Student: The target is a bacterial class I SAM-dependent methyltransferase: MSASPDNYRASYDRVAAEYARQFYDEMARKPFDRLMLDWLAARVADTGTICDMGCGPGQIARYLHDQGAAVGGIDFSGAMVQEAQRLHPTIPFQQGDMLALTGVASASFAGIAAFYSIIHIPRPRVVQALNELRRILLPGGALLLTFHIGTGIRQMAEWYGQPVDLDFLFFEREEMKGYLGAAGFMLDEVIERDPYVGVEVETRRAYIFGHKPADPVTEPGSLEDSDDTSG

The starting nanobody is: QVQLVESGGGLVQPGGSLRLSCVDSRSISNVVIMNWYRQAPGKERELVAALNSRGITVYADSVKGRFTISRDNAKNTVYLQMRDLKPEDTAVYYCNLIEKGQYPNSPWGQGTQVTVSS

Predicted starting complex, target first:
Amino acid sequence: MSASPDNYRASYDRVAAEYARQFYDEMARKPFDRLMLDWLAARVADTGTICDMGCGPGQIARYLHDQGAAVGGIDFSGAMVQEAQRLHPTIPFQQGDMLALTGVASASFAGIAAFYSIIHIPRPRVVQALNELRRILLPGGALLLTFHIGTGIRQMAEWYGQPVDLDFLFFEREEMKGYLGAAGFMLDEVIERDPYVGVEVETRRAYIFGHKPADPVTEPGSLEDSDDTSG
Amino acid sequence: QVQLVESGGGLVQPGGSLRLSCVDSRSISNVVIMNWYRQAPGKERELVAALNSRGITVYADSVKGRFTISRDNAKNTVYLQMRDLKPEDTAVYYCNLIEKGQYPNSPWGQGTQVTVSS
């Protein structure tokens, strides 16, 4: 049975408390991820807030906050947001759907950390999700997108003793670069690593840094409209 | 224009050691990420080691336990100590220093060649 948006939300709602306990110390065991997040924070500097997109119980947002970044988080699961707020009360968290961030104004964030949040988005809708990420970024804003490298889909029906209905999509690096380009991102770095054995699910990992183009000379409907030629 | 200068490469036998240096005429006090990359002929540039301003280090799996990244702020220098060198370490090595707010245009140096052959 293919997962639906309500099934994804319900699945994560059921596991949120145990997920929060299991992942509370995640960043301590993953120095590569800490350094990638430090790199994102350096690119953003003091230009604004970083969004932890798909934040779960907030461990990534907390890491960024502890390093001095202005940060907030967004997750599709209300129960995850509640866990994040409970565990990290000084960080703002809100519920939102990466496919339609209607509660988030355009140009709200200087950076986005999307750590394994794209992996539940069906391939036909990935560009839609990435368009929303680009929309909420400031011009010149930075994206760090992470995912499992591969070609398949992994179905999970049980997690932490709870019934779930989750699809975990794998992407090839060139495939995701194509989606990011179609969504109007410029690509800066593509980095891969092997998994930390005994620490995480054993998949190869990709990290893509991209950015929203700076204003406005490159906007296709504003300054470069060829139909407005005057002699 | 002042740029990164990598040095310390050379020809070495398998099992040997080299220490690469990266000097930037800019002060490294504003550098938040210090990277070493390498590029072998016909391959993409790959991250070898990184160090942040708080002392967190990461290494490519192929070099873990053999290479050490470090810095000397007084000399404005970042180092890559390479031990137990193998033929597959043969590449041009580049350093890349990321300053706060320097995005996306961190400059690359010319690199330094490391050749490991018997």
């Amino acid at each position: 049975m293919s997962a639906s948006p309500d099934n994804y939300r319900a699945s994560y709602d059921r596991v949120a408390a145990e997920y929060a306990r299991q992942f509370y110390d995640e960043m301590a065991r993953k120095p590569f991820d800490r350094l990638m997040l430090d790199w994102l924070a350096a690119r953003v500097a003091d230009t604004g807030t970083i969004c932890d997109m798909g934040c779960g119980p907030g461990q990534i947002a907390r890491y960024l906050h502890d390093q001095g970044a202005a940060v907030g988080g967004i997750d599709f699961s209300g129960a995850m947001v509640q866990e994040a707020q409970r565990l990290h009360p000084t960080i703002p968290f809100q519920q939102g759907d990466m496919l339609a961030l209607t509660g988030v104004a355009s140009a709200s964030f200087a950076g986005i950390a999307a750590f394994y949040s794209i992996i539940h988005i069906p391939r036909p809708r990935v560009v839609q999700a990435l368009n929303e990420l680009r929309r909420i970024l400031l011009p010149g804003g930075a994206l760090l997108l992470t995912f499992h490298i591969g070609t398949g889909i992994r179905q999970m029906a049980e997690w932490y003793g709870q019934p779930v209905d989750l699809d975990f999509l794998f992407f090839e690096r060139e495939e995701m670069k194509g989606y990011l380009g179609a969504a109007g991102f410029m690509l800066d770095e593509v980095i891969e690593r092997d998994p930390y054995v005994g620490v995480e699910v054993e998949t190869r990992r990709a990290y893509i840094f991209g950015h929203k183009p700076a204003d406005p000379v490159t906007e296709p409907g504003s300054l470069e409209d060829s139909d407005d030629t005057s002699g | 224009q002042v740029q990164l200068v990598e040095s310390g490469g050379g020809l070495v036998q398998p099992g040997g050691s080299l220490r690469l240096s990266c000097v930037d005429s800019r002060s490294i006090s504003n550098v938040v990420i210090m990277n070493w990359y390498r590029q072998a002929p016909g391959k993409e540039r790959e991250l070898v080691a990184a160090l942040n301003s708080r002392g967190i280090t990461v290494y490519a799996d192929s070099v873990k336990g053999r290479f050490t990244i470090s810095r000397d702020n007084a000399k404005n220098t970042v180092y890559l100590q390479m031990r137990d060198l193998k033929p597959e370490d043969t590449a041009v090595y580049y350093c890349n220093l990321i300053e706060k707010g320097q995005y996306p245009n961190s400059p690359w140096g010319q690199g330094t060649q490391v050749t490991v052959s018997s």

Tutor: Every structure and outcome here is predicted by a model, with nothing measured.

Student: Binder N52, in CDR2, hydrogen-bonds to target D38. Is N52->L predicted to bind better, worse or the same?

Tutor: Far worse, so the starting design remains our template, the best so far. The mutant cannot be placed reliably on the target. Leucine cannot donate that hydrogen bond, which probably matters.

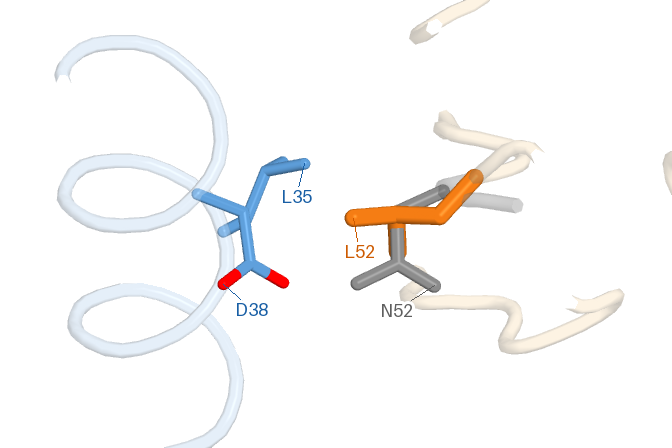
N52->L near target L35 and D38, with the old side chain gray, the new one orange and target residues blue. Each close-up shows one of several predicted models, with close polar atoms joined by dashes; some don't hold up in repeat predictions, and the text doesn't count them.

Student: Binder K100, in CDR3, rests against target A45 and forms a salt bridge with D46. True or false: K100->P strengthens predicted binding.

Tutor: True, it improves, and this mutant becomes the template. Proline gives up the salt bridge and only grazes target A42 and A45, so the benefit may come from its ring stiffening the loop.

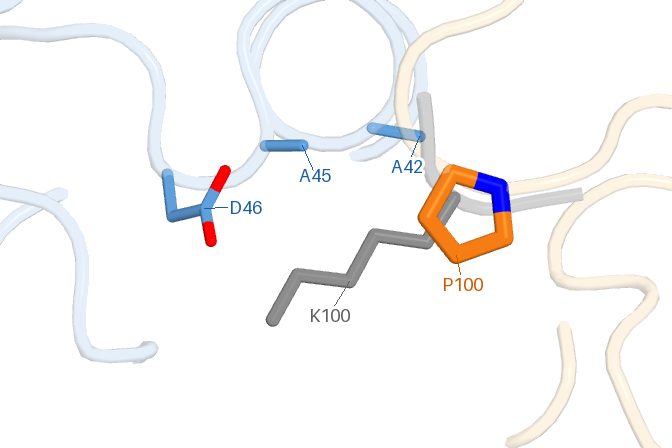
K100->P with target A42, A45 and D46.

Student: In this template, CDR2's R54 forms a salt bridge with target D38 and hydrogen bonds with Y63 and Q67. Is R54->H a stronger binder?

Tutor: No, it is predicted to be much weaker. The binder shifts, putting histidine against target Q82, and its L47 and I56 leave target I191 and L35. Shorter and mostly uncharged, histidine probably cannot hold target D38 as arginine does.

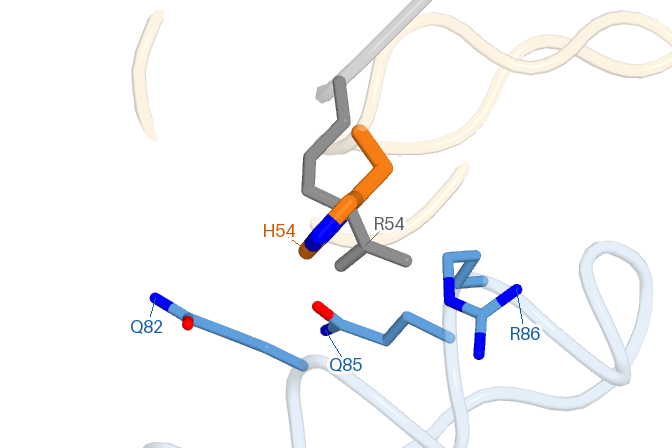
R54->H with target Q82, Q85 and R86, the old binder overlaid on the new pose.

Student: Binder I56, in CDR2, touches target L35. Following I56->L, how does binding compare with the template's?

Tutor: It is predicted to be far better, so L56 joins P100 in the template. Leucine keeps target L35 and also reaches P31 and R34. Branching farther from the backbone seems to fit this helix better.

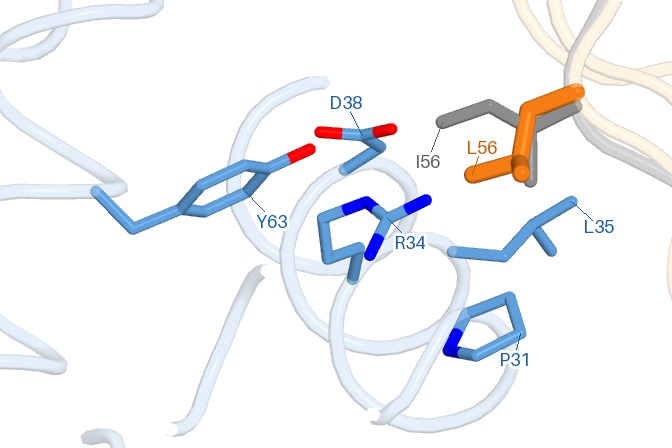
I56->L with target P31, R34, L35, D38 and Y63.

Student: Binder I28, in CDR1, has no lasting contact with the target. Is I28->S better, worse or the same?

Tutor: Worse, by prediction. Serine makes no lasting contact either. Binder I98 picks up target W39 while binder Y103 leaves target G140, but the contacts offer no clear explanation.

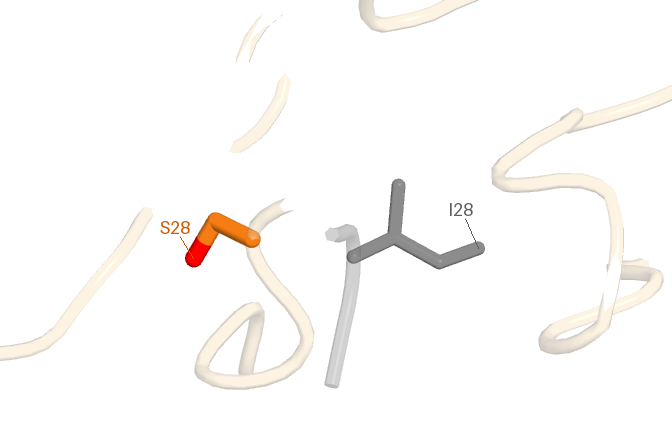
I28->S, the old binder overlaid on the new pose.

Student: Binder P100 just brushes target A42 and A45. True or false: P100->G strengthens binding.

Tutor: False; predicted binding gets much weaker, and no trustworthy arrangement of the complex emerges. Flexible glycine falls below proline, as lysine does, which fits the idea that CDR3 benefits from restraint here.

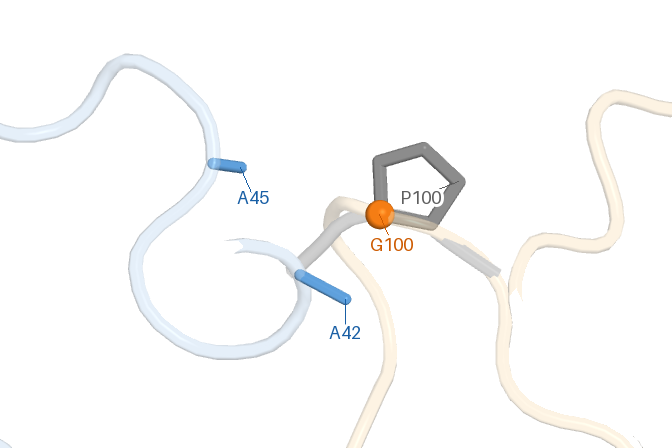
P100->G with target A42 and A45, the mutant overlaid on the template's pose.

Student: Binder S106, in CDR3, has no stable partner on the target. Does S106->D make a stronger binder?

Tutor: No, a far weaker one in the model. Aspartate finds no partner either. Binder I33 and I98 gain contacts and Y103 loses one, which hardly explains the drop. The added charge might disturb the loop.

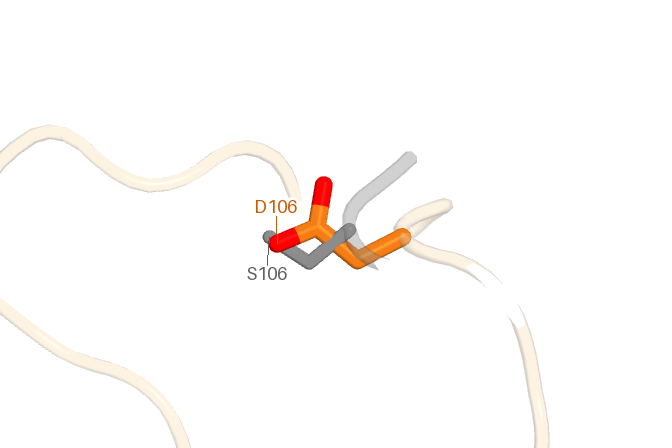
S106->D in the binder.

Student: Binder V58, in CDR2, sits against target F32 and L35. After V58->W, how does the mutant compare?

Tutor: It is expected to bind far worse than the template. Tryptophan keeps target F32 but loses L35. Binder E44 also loses its salt bridge to target K177, and binder D61 its hydrogen bond to target D194's backbone. The bulky ring probably unsettles the wider fit.

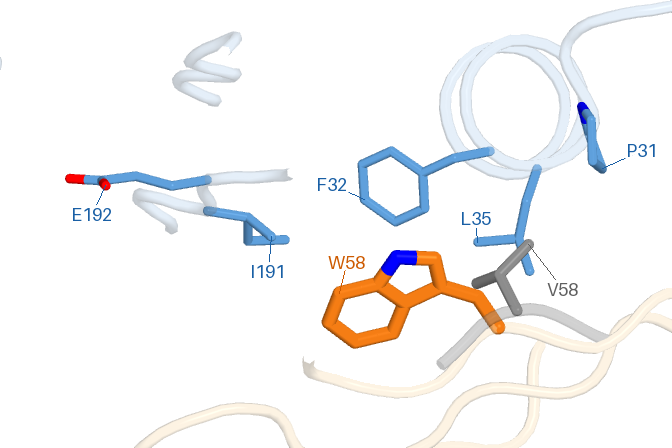
V58->W with target P31, F32, L35, I191 and E192.

Student: Next door, binder Y59 only skims target F32. Is Y59->T better, worse or the same?

Tutor: About the same in predicted binding, so the template keeps tyrosine. Threonine skims that residue too, suggesting the aromatic ring adds little.

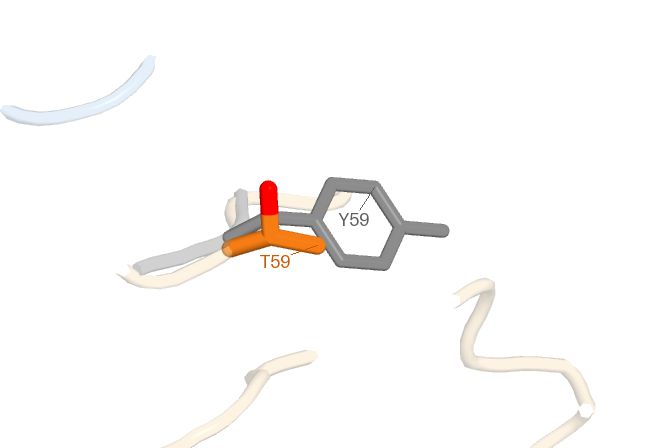
Y59->T in the binder.

Student: Binder P104, in CDR3, lies against target R43 and D188. True or false: P104->G strengthens binding.

Tutor: False; modelled binding weakens. Glycine has no consistent hold on the target. Removing the ring likely costs both contact surface and loop stiffness.

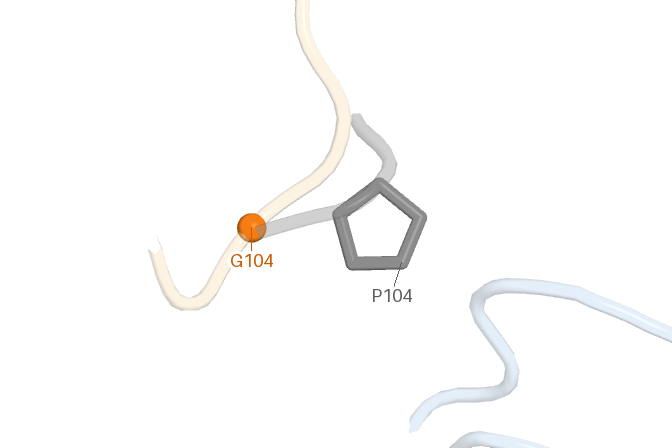
P104->G, the old binder overlaid on the new pose.

Student: Back to binder N52 and its hydrogen bond with target D38. Is N52->A a stronger binder?

Tutor: No, it is computed to be much weaker. Alanine scarcely reaches target D38, and binder E44 and D61 lose their links to target K177 and D194. Since small alanine and larger leucine both suffer, the missing polar amide is a likelier cause than size.

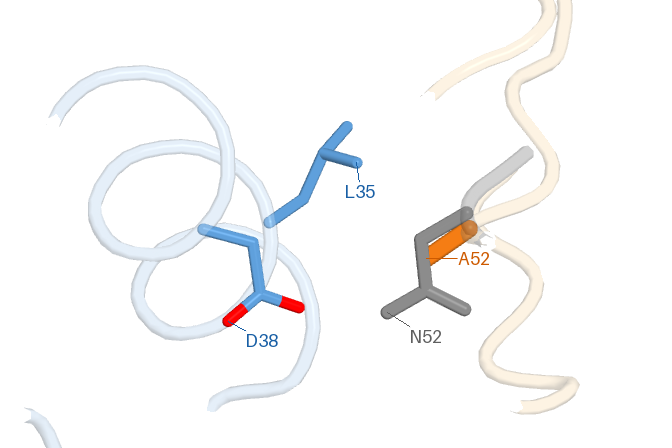
N52->A with target L35 and D38.

Student: Binder E99, in CDR3, makes glancing contact with target A42. Following E99->D, how does binding compare?

Tutor: The prediction is far worse than for the template. Aspartate keeps the charge but is shorter and has no dependable target contact, although binder I98 and P104 gain target W39 and H211. Losing so faint a contact doesn't account for the result.

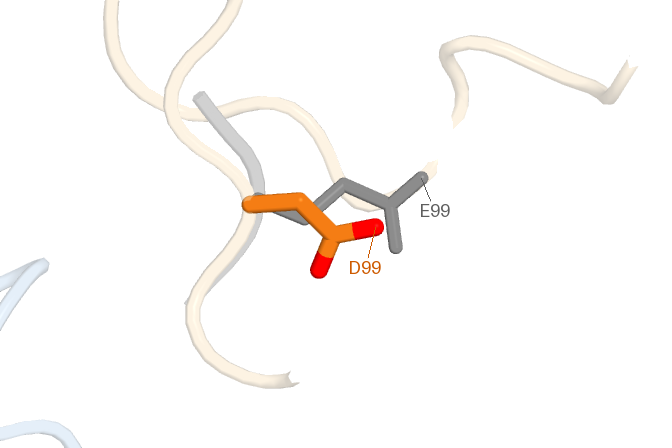
E99->D in the binder.

Student: Binder V58 nestles against target F32 and L35. Is V58->T better, worse or the same?

Tutor: Far worse in the prediction, though threonine touches both residues. It has nearly valine's shape, so the likely cost is a hydroxyl in a greasy patch. Together with tryptophan, it suggests this position needs something both compact and nonpolar.

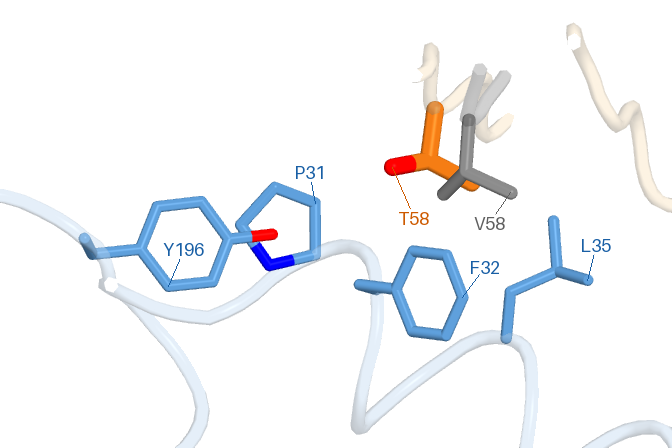
V58->T with target P31, F32, L35 and Y196.

Student: Binder R54 pairs with the charge of target D38 and hydrogen-bonds to target Q67. True or false: R54->L strengthens binding.

Tutor: False; expected binding falls sharply, and the mutant's position on the target is uncertain. Like histidine, leucine lacks arginine's long reach and firm positive charge, which probably explains both losses.

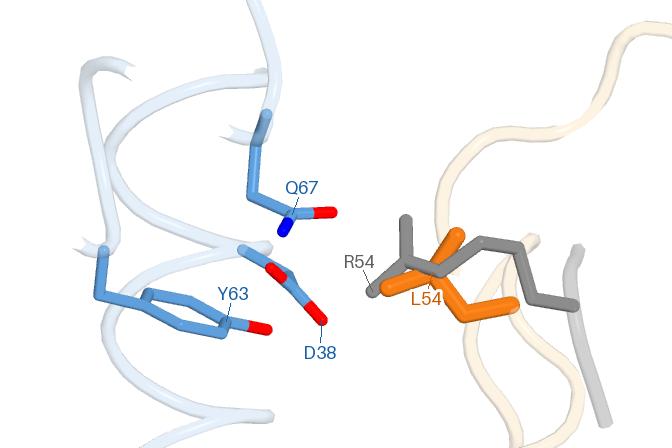
R54->L with target D38, Y63 and Q67, the mutant overlaid on the template's pose.

Student: Which design is best overall?

Tutor: The one carrying K100->P and I56->L. Its interface is modelled with confidence, and it is predicted to bind far better than the start: QVQLVESGGGLVQPGGSLRLSCVDSRSISNVVIMNWYRQAPGKERELVAALNSRGLTVYADSVKGRFTISRDNAKNTVYLQMRDLKPEDTAVYYCNLIEPGQYPNSPWGQGTQVTVSS

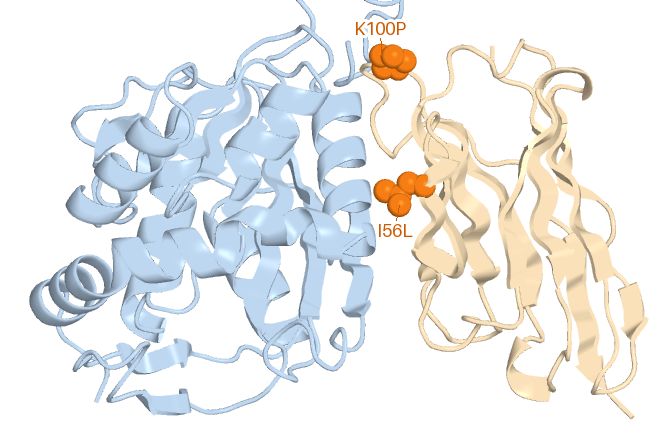
The final complex, with the target pale blue, the binder pale orange and the side chains from K100->P and I56->L as orange spheres.

Student: So what does this target want from a binder?

Tutor: The predictions favor a CDR2 matched to the target's helix from P31 to D38. Leucine at binder position 56 and valine at 58 cover its nonpolar patch, while binder N52 and R54 offer target D38 a hydrogen bond and a positive charge. In CDR3, they favor proline at 100, probably for stiffness, and at 104, against target R43 and D188.

Other modelled contacts go untested, including binder I33 against target W39, binder G101 bonding backbone to backbone with target A42, and framework E44 pairing with target R173 and K177.

The predictions argue against nonpolar replacements at binder 52, histidine or leucine at 54, bulk or polarity at 58, and glycine for either CDR3 proline. Position 59 tolerates threonine, but little contact does not make a position free to change: the model also prefers binder I28, E99 and S106 to the replacements tried.